A minibinder for 2-oxo-4-hydroxy-4-carboxy-5-ureidoimidazoline decarboxylase

A proline near the start of a helix, with leucine and methionine close by, marks a surface patch on 2-oxo-4-hydroxy-4-carboxy-5-ureidoimidazoline decarboxylase from Gammaproteobacteria. Mutants of a 67-residue minibinder against this patch were each compared with the parent sequence, meaning the best design at the time. All structures and binding effects were computed, and none was measured.

Target sequence: MTDQLSVSMGFQVLEGMFDAKPSAMTKETFISVFGSVYEHSAWVAEQAWQAMDHKNSLTDYDQKEHLARLLFDVVEQSTNDTKLALLRAHPDLAGKAALAGEVTQDSSNEQAGAGLDQCSPEELMRFTDYNDRYKSRFGFPFIMAVKGATKEAILSAFEQRVDHSPQEEFKMAMRQVHQIARFRLAEK

Starting binder: QPLSDAEAARRADAAFDRYGTWMKEKFGGYIEAILRQFLRHEGMTEAQIDRFLRSPRFRELLREAEQ

The predicted pose of the binder on its target:
């Protein structure tokens, strides 16, 4: 029941409680722990905290799925310009910043987990071409939650998604942002 | 098995010969980052890569690719 929206959008329910529970945190600690769940978008955690604190409901969000849904709602209620800024805050997969170690630790770990730090020259040339083509068409980087993915699956997704309409791809990119956030929450 | 230093040097030169123009064009100031990835793929250790990137040979190859 509480998880019906998440399932209908194709998200697997996050099981269990956080190791460090939000109900035992200050605002500052909460933002320190959860502020990076959405890439460079600490405002998401700030607004979630205000919503929980206003309702005096912090203990409800000790469950991972409950906080994931609140953060989702905060993002989805934001303006399209704010959503675009969130999309544009993400690094390219196998891009210059990632190879130079200039991305967050979460992004570095996620890309390494998909083997993107082990690309052949030919693979890097292909990712560079796809990243350039995708950004040229849509105005934001290609975003994919790559936990459990292979390089081949990522390249296949590129090929399918580059042909989406701008509206379809905006929705798909937002779905991937939320999936990344859910993977990050699962580790906490 | 780690590459000998002679084999590592040969593969670094070959990578520059094959990819140097593309790396300069697409990565610009990030050329060291992309080159580290290529040299790992060639089997070089991090120590061998670091020695190459600090070498006068690398500076010369960079200068030639900048033409």
């Amino acid at each position: 029941m509480t998880d019906q929206l998440s399932v209908s959008m194709g998200f697997q329910v996050l099981e269990g409680m956080f190791d460090a529970k939000p109900s035992a945190m200050t605002k500052e600690t909460f933002i320190s722990v959860f502020g990076s769940v959405y890439e460079h978008s600490a405002w998401v955690a700030e607004q979630a905290w205000q919503a929980m604190d206003h309702k005096n409901s912090l203990t409800d969000y000790d469950q991972k799925e409950h906080l994931a849904r609140l953060l989702f709602d905060v993002v989805e209620q934001s303006t399209n310009d704010t959503k675009l800024a969130l999309l544009r805050a993400h690094p390219d997969l196998a891009g210059k910043a990632a190879l130079a170690g200039e991305v967050t630790q979460d992004s570095s770990n996620e890309q390494a987990g998909a083997g993107l730090d082990q690309c052949s020259p030919e693979e890097l040339m292909r990712f560079t071409d796809y990243n350039d083509r995708y950004k040229s068409r849509f105005g934001f980087p290609f975003i994919m939650a790559v936990k459990g993915a292979t390089k081949e699956a990522i390249l296949s997704a590129f090929e399918q998604r580059v042909d989406h309409s701008p509206q379809e791809e905006f929705k798909m990119a937002m779905r991937q942002v939320h999936q990344i956030a859910r993977f990050r929450l699962a580790e906490k | 098995q780690p590459l000998s230093d002679a084999e590592a040097a040969r593969r670094a030169d070959a990578a520059f010969d094959r990819y140097g123009t593309w790396m300069k064009e697409k990565f610009g100031g990030y050329i060291e980052a992309i080159l580290r990835q290529f040299l790992r793929h060639e089997g070089m250790t991090e120590a061998q890569i670091d020695r190459f990137l600090r070498s006068p040979r690398f500076r010369e190859l960079l200068r030639e690719a900048e033409q």

In the starting model, the binder's first helix placed Y19, W22 and K26 along the target helix bearing P121 through D132. Its connecting loop faced target K96, L99 and A100, and its second helix reached L124 and the loop from D117 to S120. Below, edited residues belong to the binder and their contact partners to the target.

The first mutant combined I34M and Q37L in the second helix. I34 had rested against L99 and L124, while Q37 touched L124 and hydrogen-bonded to the backbone of D117 and C119. Predicted affinity decreased. No reliable bound arrangement emerged, leaving the cause unclear.

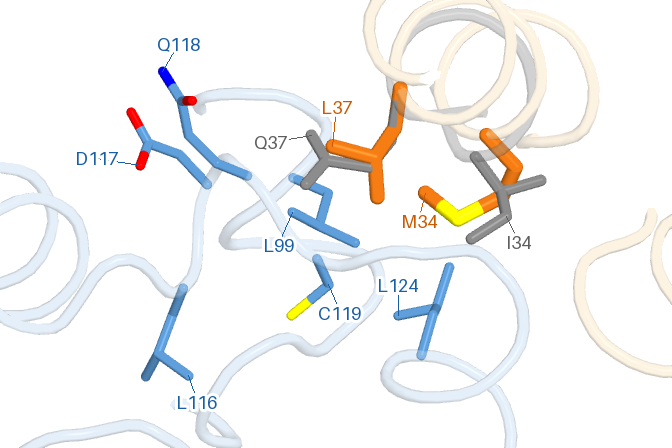
Binder edits I34M and Q37L near target L99, D117, C119 and L124, with old side chains gray, new ones orange and target residues blue. Each close-up shows one of several predicted models, with close polar atoms joined by dashes; the description keeps to bonds found in a majority of the models.

The next mutant replaced the same backbone-bonded glutamine through Q37M and added A15T at a first-helix position without lasting contact. It was predicted to bind better and became the parent sequence. M37 lay against L99, D117, Q118, C119 and L124, and binder W22 and F27 now reached L124, although F27 and A33 lost L99. Since T15 made no lasting contact, the fit of the flexible methionine was the likelier, though unproven, cause.

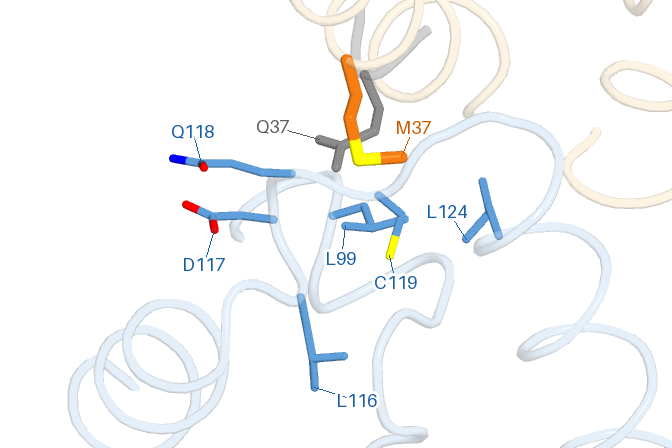
Q37M beside target L99, D117, Q118, C119 and L124.

M37Y and H41R changed that methionine and a second-helix histidine that had touched S120 and P121. Computed binding went down. Both new residues hydrogen-bonded to the target loop's backbone, but R41 did not reach P121 and binder I34 lost L99. The added polar bonds apparently did not repay the disturbed packing.

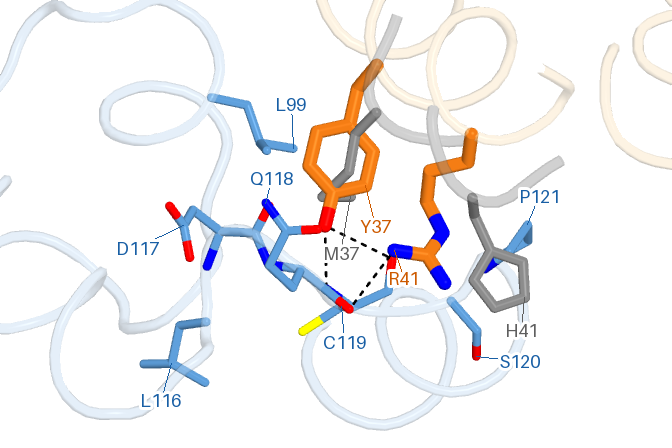
M37Y and H41R along target D117 through P121.

I34L and M37F altered two residues that shared contacts with L99 and L124. This mutant was predicted to bind far worse. L34 retained only L124, F37 missed Q118, and binder W22 and F27 lost L124. A rigid ring and a shifted branch may have fitted this shared surface poorly.

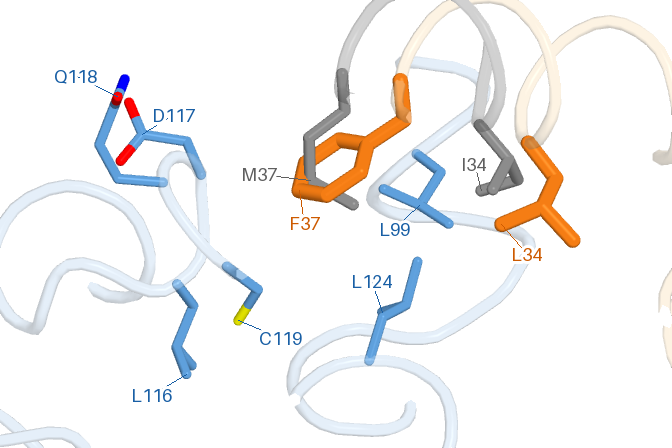
I34L and M37F near target L99, D117, C119 and L124.

F38H and H41F exchanged ring types in the second helix, where F38 had covered P121 and L124, and H41 had met S120 and P121. Predicted affinity decreased sharply. The binder could not be placed with confidence, perhaps because a polar histidine suited the proline and leucine poorly.

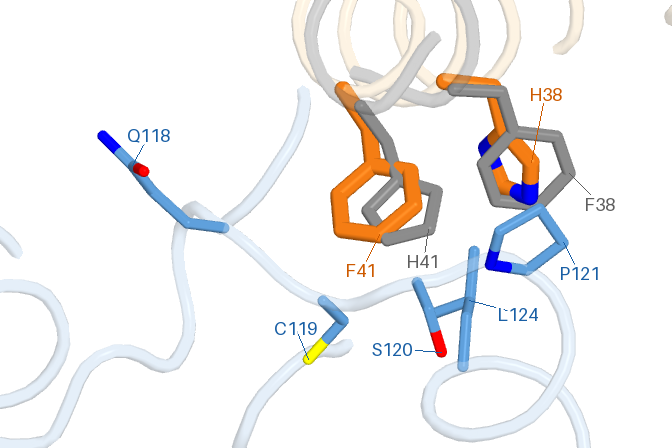
F38H and H41F beside target S120, P121 and L124.

Two loop edits, Y30I and M44L, followed. Y30 had touched K96 and A100 and hydrogen-bonded to E102, whereas M44 had no persistent partner. The pair was predicted to strengthen binding, and both entered the parent sequence. I30 kept K96 and A100 and traded E102 for L99, while L44 remained unengaged. Binder A33 and M37 lost some contacts, but aliphatic packing against L99 plausibly outweighed the losses.

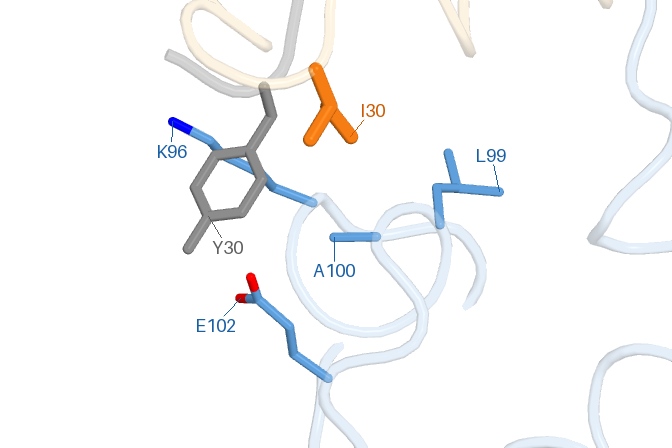
Y30I among target K96, L99, A100 and E102.

F27Q and F38G removed a loop ring lying against K96 and L124 and the ring now covering S120, P121 and L124. Computed binding went down steeply. No dependable complex was modelled, consistent with the loss of much nonpolar surface.

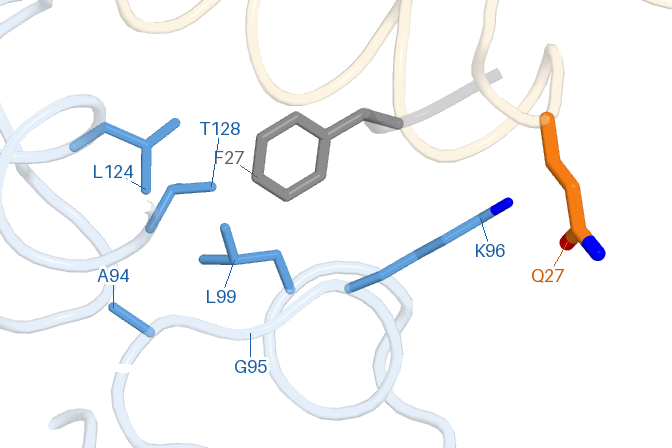
F27Q, overlaid on the earlier design's pose, near target K96, L99 and L124.

I30W and F38W enlarged the residue facing K96, L99 and A100 and the one facing S120, P121 and L124. The mutant was predicted to bind much worse. Its placement was uncertain, so crowding by the indole rings was only a possible explanation.

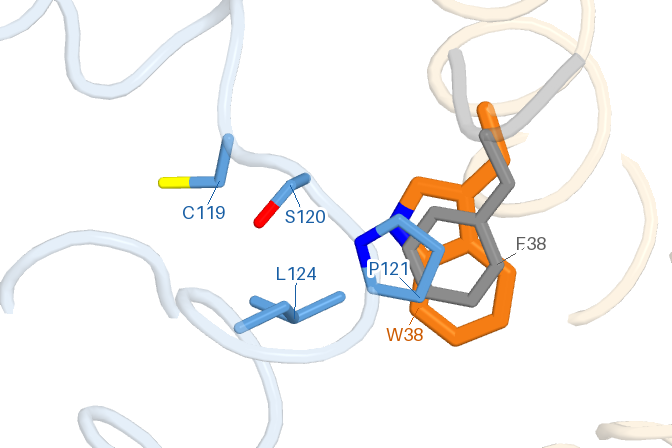
F38W beside target C119, S120, P121 and L124.

W22F was paired with I30G. In the first helix, W22 had lain across L124, M125 and T128, while I30 met K96, L99 and A100. Predicted affinity decreased greatly. F22 kept the tryptophan's partners, but G30 held none, pointing to lost packing or a looser loop at position 30.

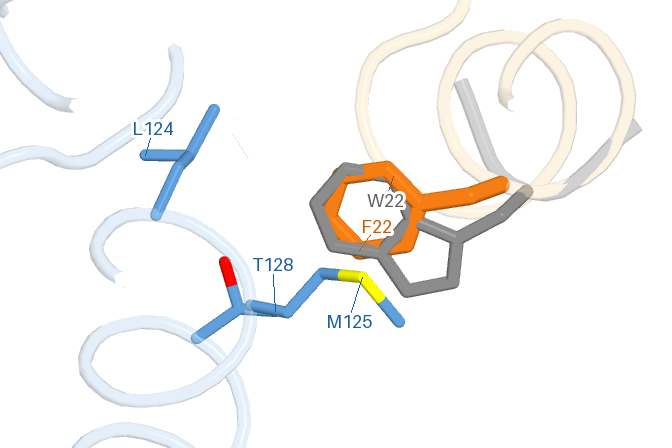
W22F against target L124, M125 and T128.

Within the loop, G28W and I30M replaced a glycine that grazed K96 and the isoleucine on K96, L99 and A100. The edits were predicted to weaken binding. W28 made a backbone hydrogen bond to K96 and M30 kept the isoleucine's partners, so the contacts did not explain the decline.

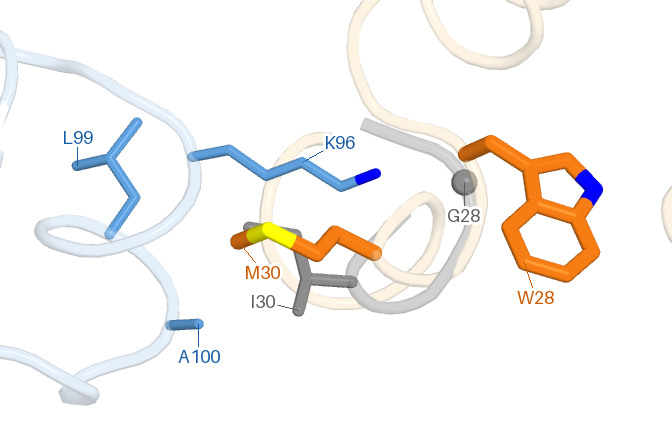
G28W and I30M near target K96, L99 and A100.

F27L and F38N substituted the rings that shared L124 and touched K96 and P121, respectively. This mutant was predicted to bind far worse. It had no well-defined bound position, and the smaller side chains, one of them polar, may have covered L124 inadequately.

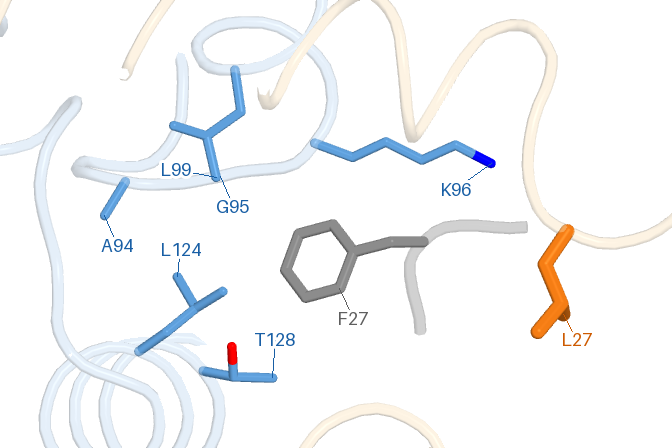
F27L, laid onto the earlier design's pose, with target K96, L99 and L124.

K26M came with F38A. K26 had touched T128 and formed a salt bridge with D132, while F38 covered S120, P121 and L124. Computed binding went down sharply. The geometry was unresolved, and removal of the charge, the ring or both could have been responsible.

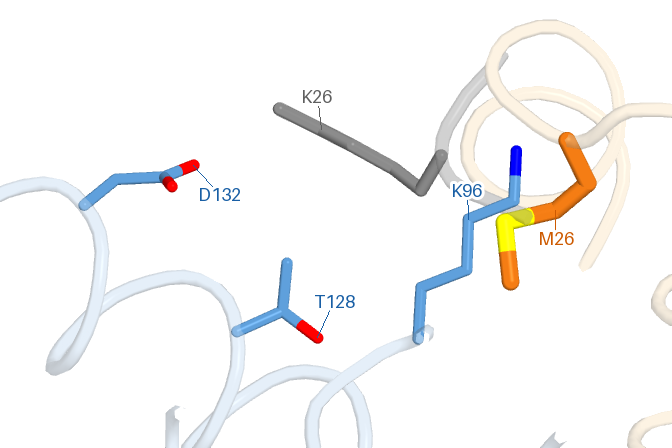
K26M, overlaid on the earlier design's pose, beside target K96, T128 and D132.

F27L and F38Y again changed the phenylalanines around L124, this time keeping a ring opposite P121. Predicted affinity decreased markedly. No trustworthy arrangement was found, so any cost of burying the tyrosine hydroxyl could not be separated from that of shrinking position 27.

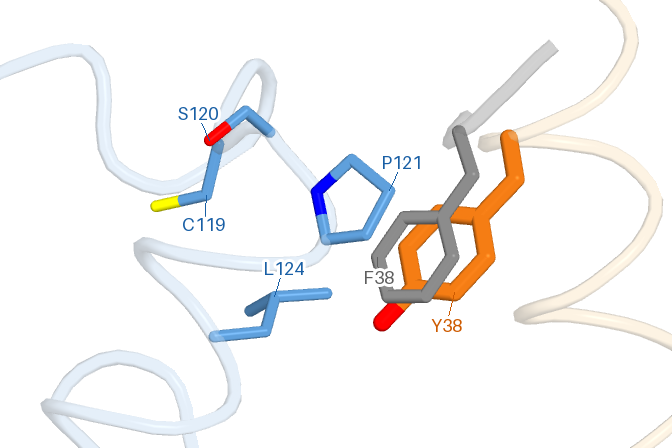
F38Y near target S120, P121 and L124.

K26N and G28W replaced the lysine paired with D132 and the glycine at the edge of K96. Together they were predicted to weaken binding greatly. The complex could not be modelled reliably, but loss of the salt bridge was a plausible contributor.

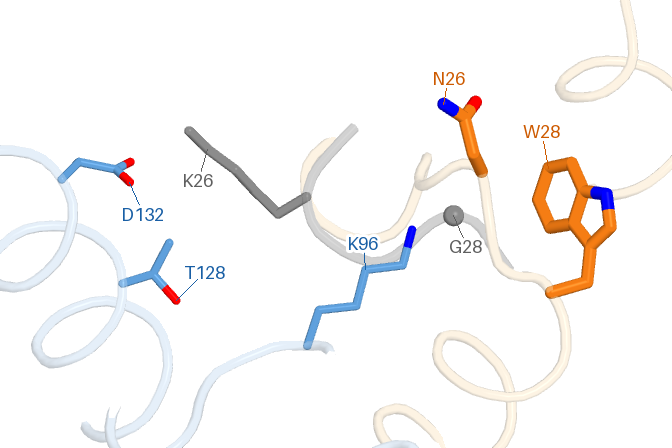
K26N and G28W, placed on the earlier design's pose, with target K96, T128 and D132.

K26R and I30Y changed the lysine on T128 and D132 and the isoleucine on K96, L99 and A100. The mutant was predicted to bind worse. R26 preserved the salt bridge but lost T128, and Y30 again met E102 instead of L99. Those packing changes may have outweighed gains that included a salt bridge from binder R18 to target E122.

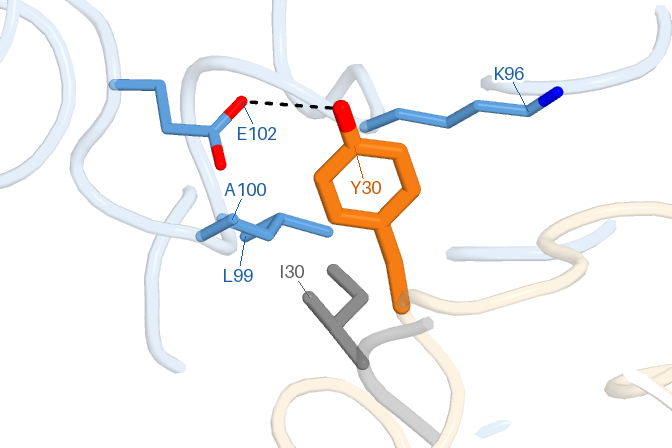
I30Y among target K96, L99, A100 and E102.

A9R and W22F altered the first helix, where A9 had no regular partner and W22 touched L124, M125 and T128. Predicted affinity increased, and both edits joined the parent sequence. R9 made no lasting contact, F22 kept the same partners, and binder G28 gained a backbone hydrogen bond to K96. The contacts did not reveal which edit helped, but the result suggested that I30G had caused the earlier decline when paired with W22F.

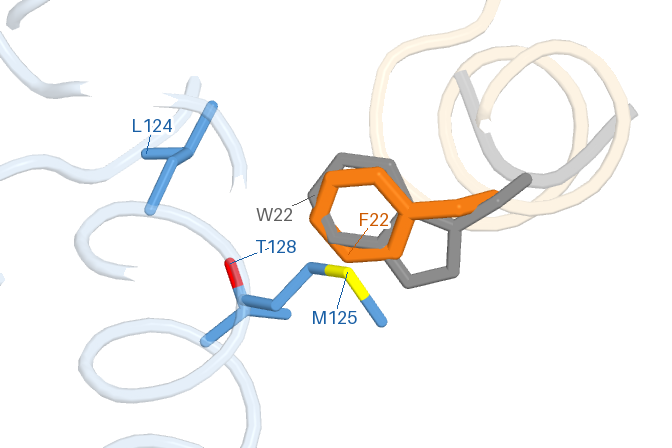
W22F beside target L124, M125 and T128.

K26M and F27M replaced the lysine on T128 and D132 and the ring now touching K96, L99 and L124. Computed binding went down by a wide margin. No convincing complex remained, possibly because methionine supplied neither the charge nor the flat aromatic face.

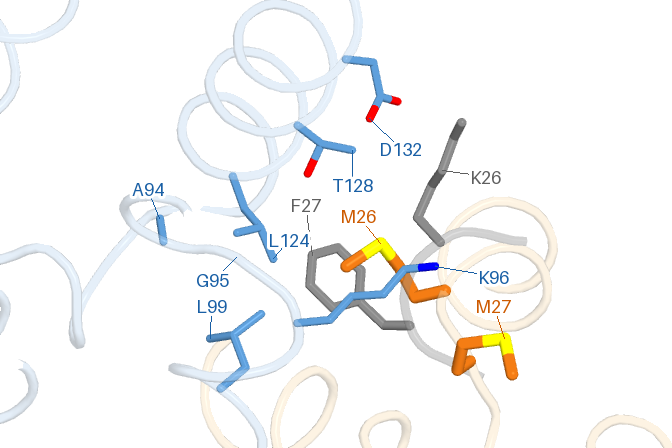
K26M and F27M near target K96, L99, L124, T128 and D132.

The best design carried A9R, A15T, W22F, Y30I, Q37M and M44L. It was predicted to bind far better than the starting binder, with a confidently modelled interface.

Final binder: QPLSDAEARRRADATFDRYGTFMKEKFGGIIEAILRMFLRHEGLTEAQIDRFLRSPRFRELLREAEQ

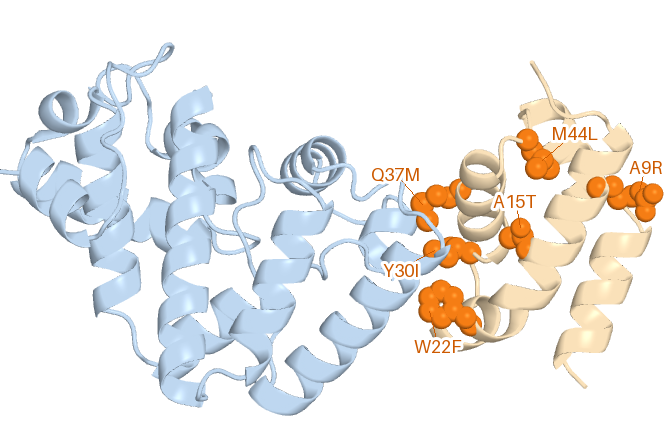
The final complex, with the target pale blue, the binder pale orange and side chains that differ from the start as orange spheres.

The predictions favored a closely fitted nonpolar face over target L99, P121 and L124, built from binder F27, I30, I34 and F38. Every mutant lacking F27 or F38 fared far worse, although each carried a second edit. Along the target helix, the preferred binder had Y19 hydrogen-bonded to E122, phenylalanine at position 22 over M125, and K26 paired with D132. Against the target loop, it had flexible M37 and the small ring of H41. Within the limits of paired edits, the predictions argued against neutralizing position 26, replacing F27 or F38, putting glycine or a large ring at 30, placing an aromatic residue at 37, or trading nonpolar fit for extra hydrogen bonds.